# Substitutions in a nanobody designed against aspartate 1-decarboxylase

The target is aspartate 1-decarboxylase from Bacteroidota.

Target sequence: MKNYIHVLKSKIHRATVTQAELDYFGSITIDKNLMDATDIKPFEKVLITNMRNGARLETYALEGTPGTGEICMNGPSAHLVSPEDEILIMTFAMIPEEMASNHIPKVIFPADRNTRWDVYESQYH

Starting nanobody, numbered sequentially rather than by an antibody scheme: EVQLVESGGGLVQPGGSLRLSCAASGFTLRDYIMAWFRQAPGKEREFVAESPLPSNTDYGASVVGRFTMSRDDSKNTVYLQMNSLRAEDTAVYYCAATNILSTSPDFDYWGQGTLVTVSS

Co-folded model of the target and the binder:
Amino acid sequence: MKNYIHVLKSKIHRATVTQAELDYFGSITIDKNLMDATDIKPFEKVLITNMRNGARLETYALEGTPGTGEICMNGPSAHLVSPEDEILIMTFAMIPEEMASNHIPKVIFPADRNTRWDVYESQYH
Amino acid sequence: EVQLVESGGGLVQPGGSLRLSCAASGFTLRDYIMAWFRQAPGKEREFVAESPLPSNTDYGASVVGRFTMSRDDSKNTVYLQMNSLRAEDTAVYYCAATNILSTSPDFDYWGQGTLVTVSS
């Protein structure tokens, strides 16, 4: 029997929320370029933490228009997140524990209202 | 054990400048997000600046254009250059650090703080 563990897969560190829409079903819309840079898939579960107030929530990712920098909180979760808030957006994977030492999470640092980013390059030993 | 020690605070006139330093020990800066926060008496702690990578900095709206954060990895030290200081910049300034791979919005390590007073 294999043991599986949860590991960080993707992290978008300090993305700027551009809009909040209470009248939608619960989700977060994310500029497709940011999703591609971090390998976040449509409908993937994401963990969001808010750097302003410490709020912590889970929702699902939807593709936004590429290049716009869009980060839109949809549905009731918009009560925990306001436009211009800075948030962490994270995904996790379940992997066999013996694969853990080779796992490299994808981490980016957005800038210019999420239209540009720097990549964290982990050194390999 | 991790320690962060701030220095460089003091009394300065409005329009003046100060340079704060934060010496880190117990880890190397390479894998850490370094940040500055401040807290004025009777107010909540306020984000000032963050540097997750040497080439990447982010600033709070109240200080953008006036403050510059930098890193010197060879000295394991970060700096905050504060220009065009105003009375409302009076606060205790804190250095903070967290691992780049942390899943928390909170910073794990905090310095003791250094007082900056802007007064004529």

All structures and binding outcomes described here are computational predictions, and none has been measured.

## p.Leu53Ile

In CDR2 of the binder, Leu53 rests against the target's Phe109. Replacing it with isoleucine is expected to enhance affinity, and this design becomes the parent sequence. Ile53 keeps the Phe109 contact and also reaches target Asp118, while binder Arg30 gains a hydrogen bond to the backbone of target Glu121. Branching closer to the backbone may give a better fit with no loss of hydrophobicity.

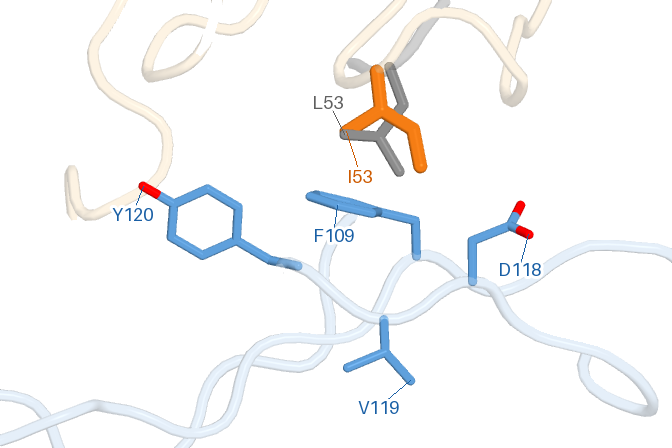
The p.Leu53Ile site with target Phe109, Asp118, Val119 and Tyr120; close-ups show the old side chain in gray, the new in orange and target residues in blue. Dashes in these pictures mark polar contacts in a single prediction; the discussion ignores those that don't recur across predictions.

## p.Thr103Val

Binder Thr103, in CDR3, lies against target Met90 and Phe92. With valine here, the modelled interaction is essentially unchanged, so the parent sequence stays. Valine has a similar shape and touches the same residues, suggesting that the threonine hydroxyl adds little on this nonpolar patch.

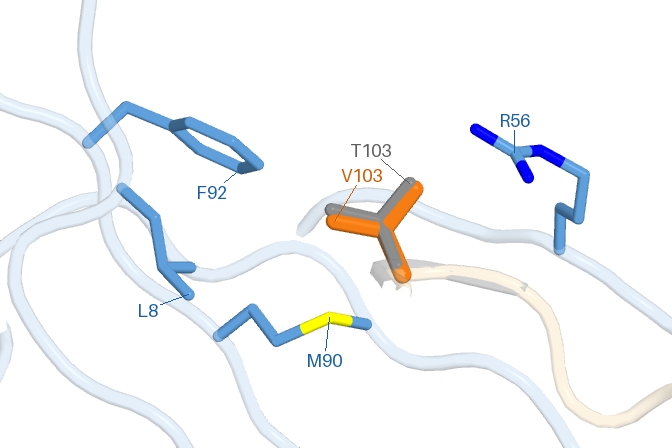
The p.Thr103Val substitution beside target Leu8, Arg56, Met90 and Phe92.

## p.Arg30Leu

The binder's Arg30, in CDR1, hydrogen-bonds to the backbone of target Glu121. A leucine design comes out level in the prediction and is not carried forward. Leu30 loses that bond and only grazes target Tyr120 and Gln123, so the bond appears dispensable.

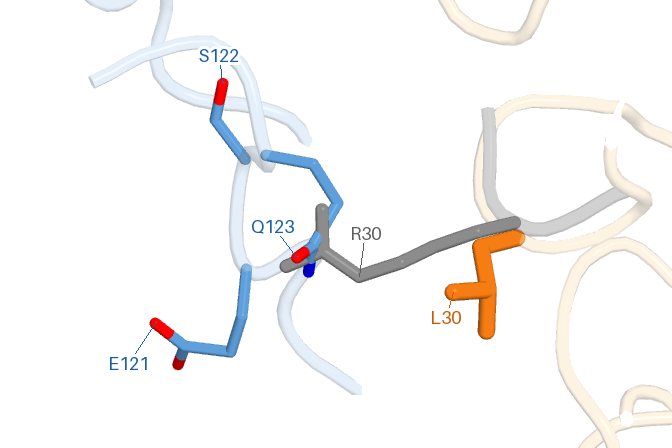
The p.Arg30Leu substitution near target Glu121, Ser122 and Gln123.

## p.Glu50Gln and p.Thr103Lys

This design substitutes binder Glu50 in CDR2, which hydrogen-bonds to target His13 and forms a salt bridge with Arg14, together with Thr103, which contacts target Met90 and Phe92. It is expected to be a much weaker binder and is set aside.

Gln50 still lies against Arg14 but loses both polar interactions. Lys103 gains a backbone hydrogen bond to target Thr49, yet leaves Phe92 and brings positive charge close to target Arg56. Both substitutions plausibly worsen charge complementarity, but their effects cannot be separated.

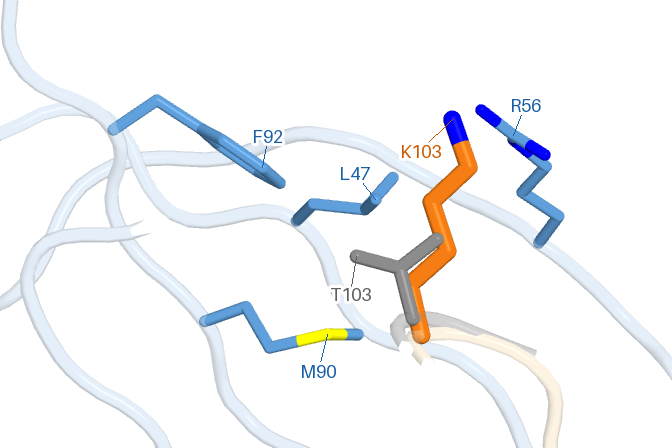
The p.Thr103Lys substitution with target Leu47, Arg56, Met90 and Phe92.

## p.Ser104Met

Ser104, in the binder's CDR3, makes only glancing contact with target Leu88. Methionine is expected to leave affinity about the same, and serine is retained. The longer side chain merely brushes target Arg56 and Leu88, apparently finding no pocket to fill.

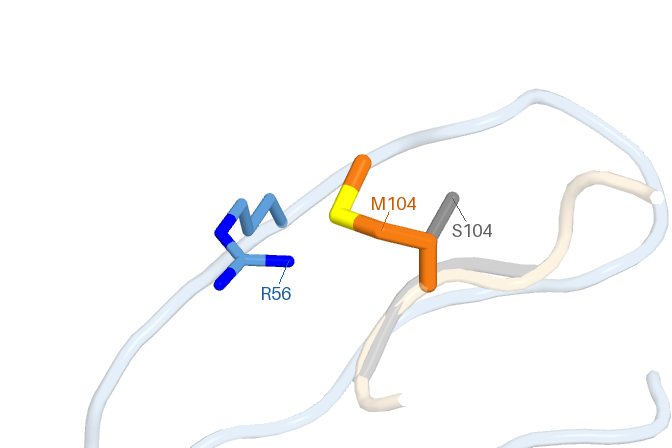
The p.Ser104Met substitution next to target Arg56.

## p.Pro52Phe

Binder Pro52 sits in CDR2 against the ring of target Phe109. When phenylalanine replaces it, the modelled interaction gets far weaker, and proline stays. No reliable bound arrangement emerges, so contacts cannot explain the result. The larger ring may not fit, or the loop may depend on proline for its shape.

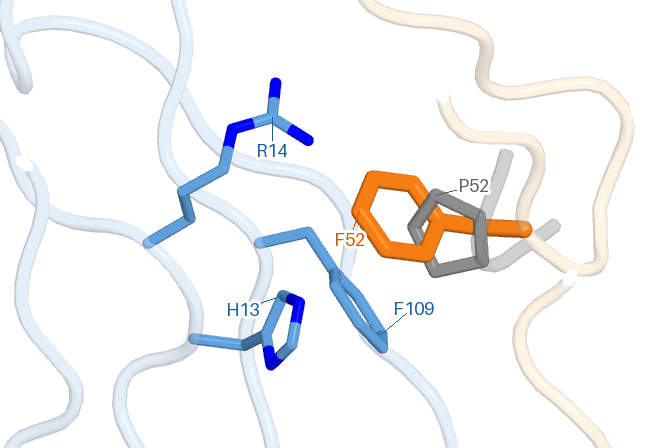
The p.Pro52Phe substitution with target His13, Arg14 and Phe109.

## p.Ser102Asp

In CDR3, binder Ser102 forms a backbone hydrogen bond with target Lys11. The aspartate design comes out neither ahead nor behind in the prediction, leaving the parent sequence in place. The bond persists, as is reasonable for a main-chain interaction, but the new carboxylate forms no salt bridge with the lysine. Binder Arg30 also loses its bond to target Glu121.

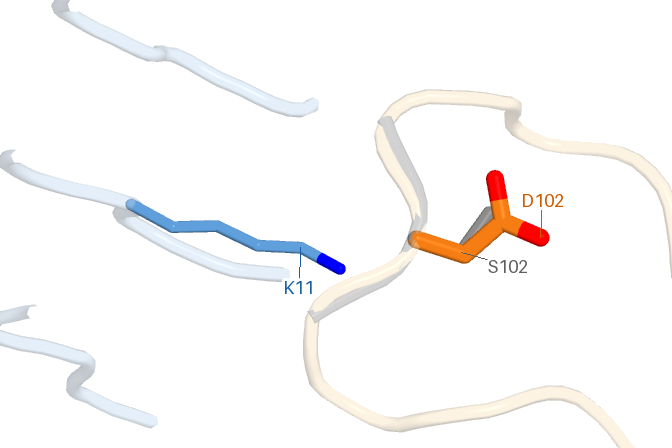
The p.Ser102Asp substitution beside target Lys11.

## p.Pro105Tyr

The binder's Pro105, in CDR3, contacts target Thr49 and Met51. Substituting tyrosine makes no appreciable difference to predicted affinity and is not adopted. Tyr105 keeps Met51, exchanges Thr49 for target His13 and hydrogen-bonds to target Arg14. Binder Thr103 gains a backbone bond to target Arg56, while binder Arg30 loses its bond to Glu121. These gains and losses may roughly cancel.

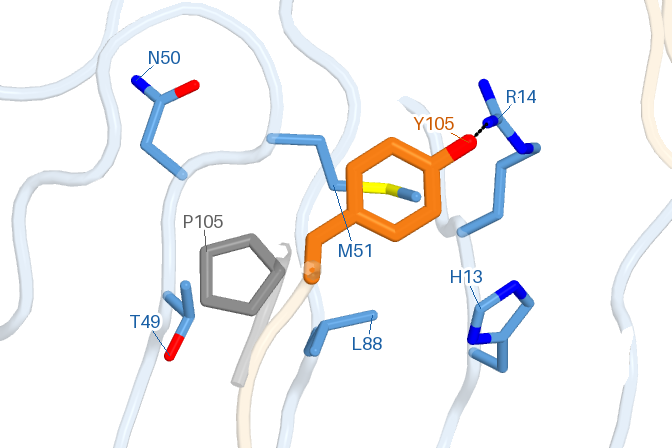
The p.Pro105Tyr substitution among target His13, Arg14, Thr49, Asn50, Met51 and Leu88.

## p.Ser55Gly and p.Asn99Pro

Binder Ser55 in CDR2 and Asn99 in CDR3 lightly touch target Asp118 and Lys11, respectively. Changed to glycine and proline, they give a design that is expected to be a stronger binder, and it becomes the parent sequence.

Gly55 has no persistent target contact and Pro99 still only skims Lys11, so contacts do not account for the gain. Glycine can ease a tight turn and proline can stiffen a loop, but neither substitution can be credited alone.

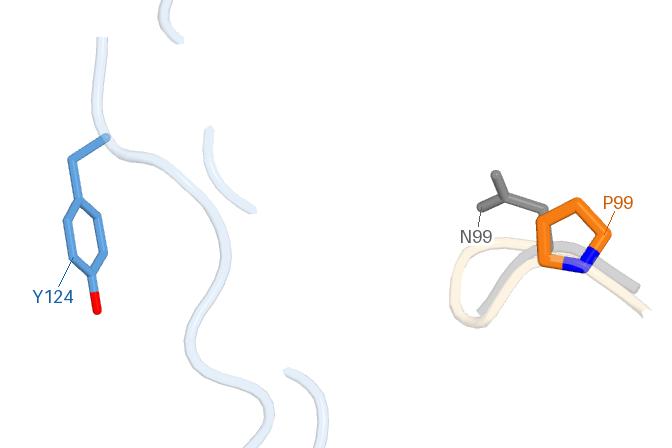
The p.Asn99Pro substitution with target Tyr124.

## p.Asn56His

Binder Asn56, in CDR2, hydrogen-bonds to target Asp118. With histidine in its place, the design comes out ahead in the prediction and takes over as the parent sequence.

His56 preserves that bond, adds one to the backbone of target Pro110, and nestles against Phe109 and Asp118. An imidazole ring offers both a flat surface and polar nitrogens, which probably suits this mixed site. The predicted gain comes even though binder Ile53 loses contact with Asp118 and binder Asp58 loses its salt bridge to target Arg14.

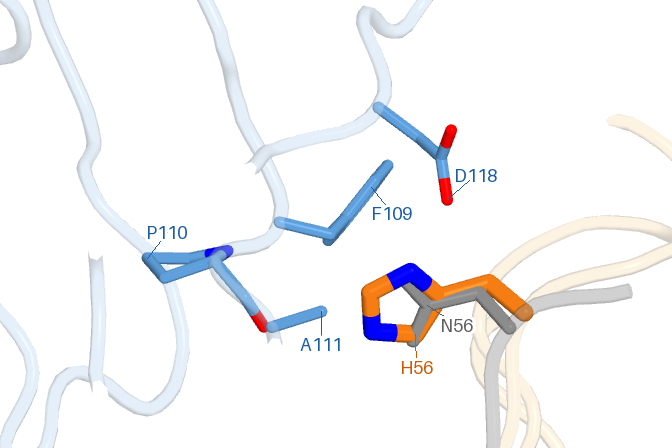
The p.Asn56His substitution with target Phe109, Pro110, Ala111 and Asp118.

## p.Ile100Arg

In the binder's CDR3, Ile100 lies against target Phe109 and Tyr120 and makes a backbone hydrogen bond to Lys11. Arginine is expected to reduce affinity sharply, so isoleucine remains.

Arg100 keeps these contacts, but elsewhere binder Asp31 loses its hydrogen bond to Tyr120 and binder Glu50 no longer rests on target His13. A long, charged side chain may be costly to bury against this aromatic surface and may unsettle its neighbours.

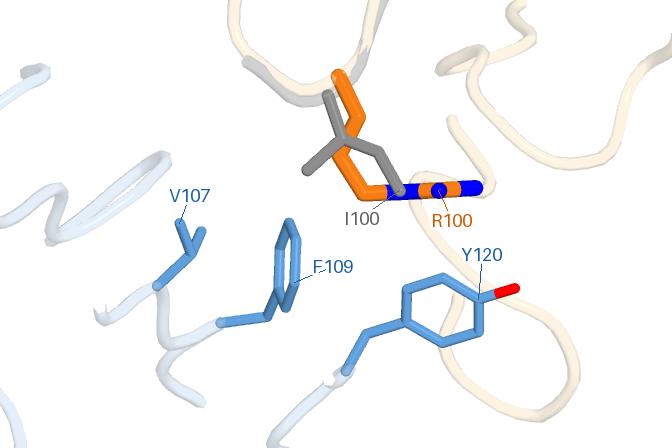
The p.Ile100Arg substitution beside target Val107, Phe109 and Tyr120.

## p.His56Met

Binder His56 contacts target Phe109 and hydrogen-bonds to Asp118 and the Pro110 backbone. The methionine design falls far behind in the prediction and is dropped. Met56 still touches Phe109 and Asp118 but makes neither bond, suggesting that nonpolar contact is insufficient here. Binder Glu50 and Asp58 also lose their packing against target His13 and Arg14, respectively.

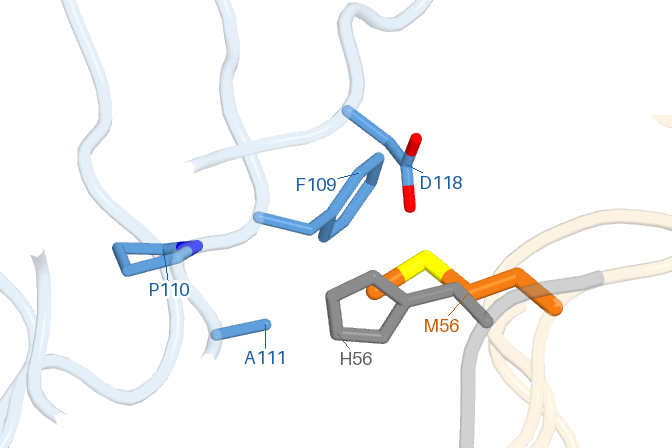
The p.His56Met substitution with target Phe109, Pro110, Ala111 and Asp118.

## p.Asp31Thr

Binder Asp31, in CDR1, hydrogen-bonds to target Tyr120. The modelled interaction holds steady with threonine, and the parent sequence is kept. Thr31 loses the bond and scarcely reaches the tyrosine, which implies that this bond contributes little.

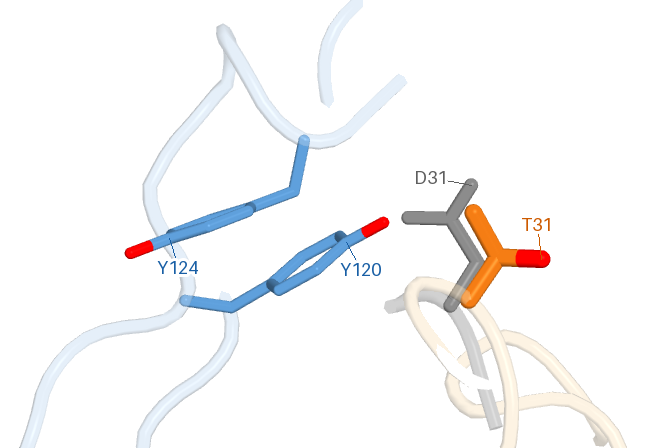
The p.Asp31Thr substitution near target Tyr120 and Tyr124.

## p.Arg30Lys

In the current parent sequence, binder Arg30 leans on target Gln123. A lysine design is expected to bind about equally well and does not replace it. Lys30 keeps the charge but has only faint contact with Gln123, and binder Glu50 loses its packing on target His13. As with leucine, position 30 appears tolerant.

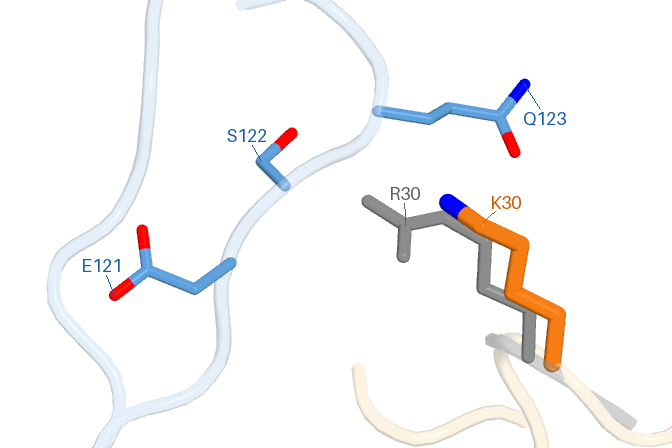
The p.Arg30Lys substitution near target Glu121, Ser122 and Gln123.

## p.His56Tyr and p.Pro105Ile

This design replaces binder His56, which contacts target Phe109 and bonds to Pro110 and Asp118, and binder Pro105, which rests on target Thr49 and Met51. Together, the substitutions are expected to reduce affinity greatly, and neither is retained.

Tyr56 keeps Phe109 and the Pro110 backbone bond but loses Asp118, which binder Ile53 now touches. Ile105 keeps Met51 and trades Thr49 for target Leu88, while binder Asp58 loses contact with target Arg14. Losing the Asp118 bond echoes the methionine design, although the substitution at position 105 may share responsibility.

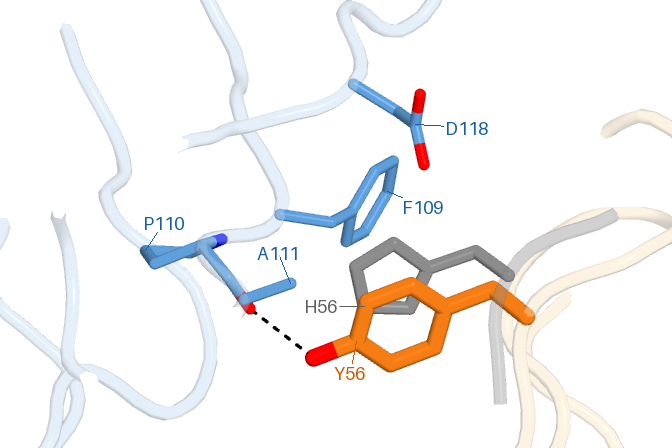
The p.His56Tyr substitution with target Phe109, Pro110, Ala111 and Asp118.

## The resulting design and what the target favors

The best design overall carries p.Leu53Ile, p.Ser55Gly, p.Asn56His and p.Asn99Pro. It is expected to be a much stronger binder than the starting nanobody, and its interface is modelled with confidence.

Final sequence: EVQLVESGGGLVQPGGSLRLSCAASGFTLRDYIMAWFRQAPGKEREFVAESPIPGHTDYGASVVGRFTMSRDDSKNTVYLQMNSLRAEDTAVYYCAATPILSTSPDFDYWGQGTLVTVSS

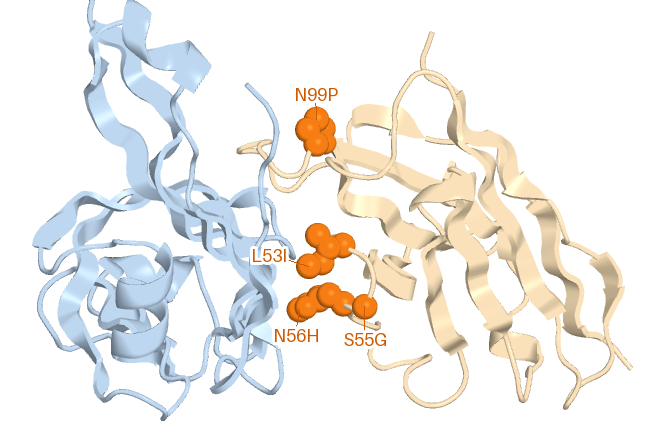
The final complex, with the target in pale blue, the binder in pale orange and side chains that differ from the start as orange spheres.

The predictions favor compact, nonpolar binder residues around target Phe109: proline at 52 and isoleucine at 53 and 100. Beside them, position 56 does best with histidine, which can both pack and hydrogen-bond to target Asp118 and the Pro110 backbone. Glycine at 55 and proline at 99 are favored as a pair.

In CDR3, the modelled interface uses backbone bonds from binder positions 100 and 102 to target Lys11, and a small, uncharged residue at 103 against target Met90 and Phe92. Binder Leu101, never varied, covers target Leu8, Pro105 and Tyr120. Binder Glu50 complements target His13 and Arg14 and appears worth keeping, although it was not changed alone.

Binder positions 30, 31, 102, 104 and 105 tolerate the single substitutions tried, without predicted benefit. The predictions argue against a bulky aromatic at 52, arginine at 100, a residue at 56 that gives up the Asp118 bond, and the combination of a neutral residue at 50 with a positive one at 103.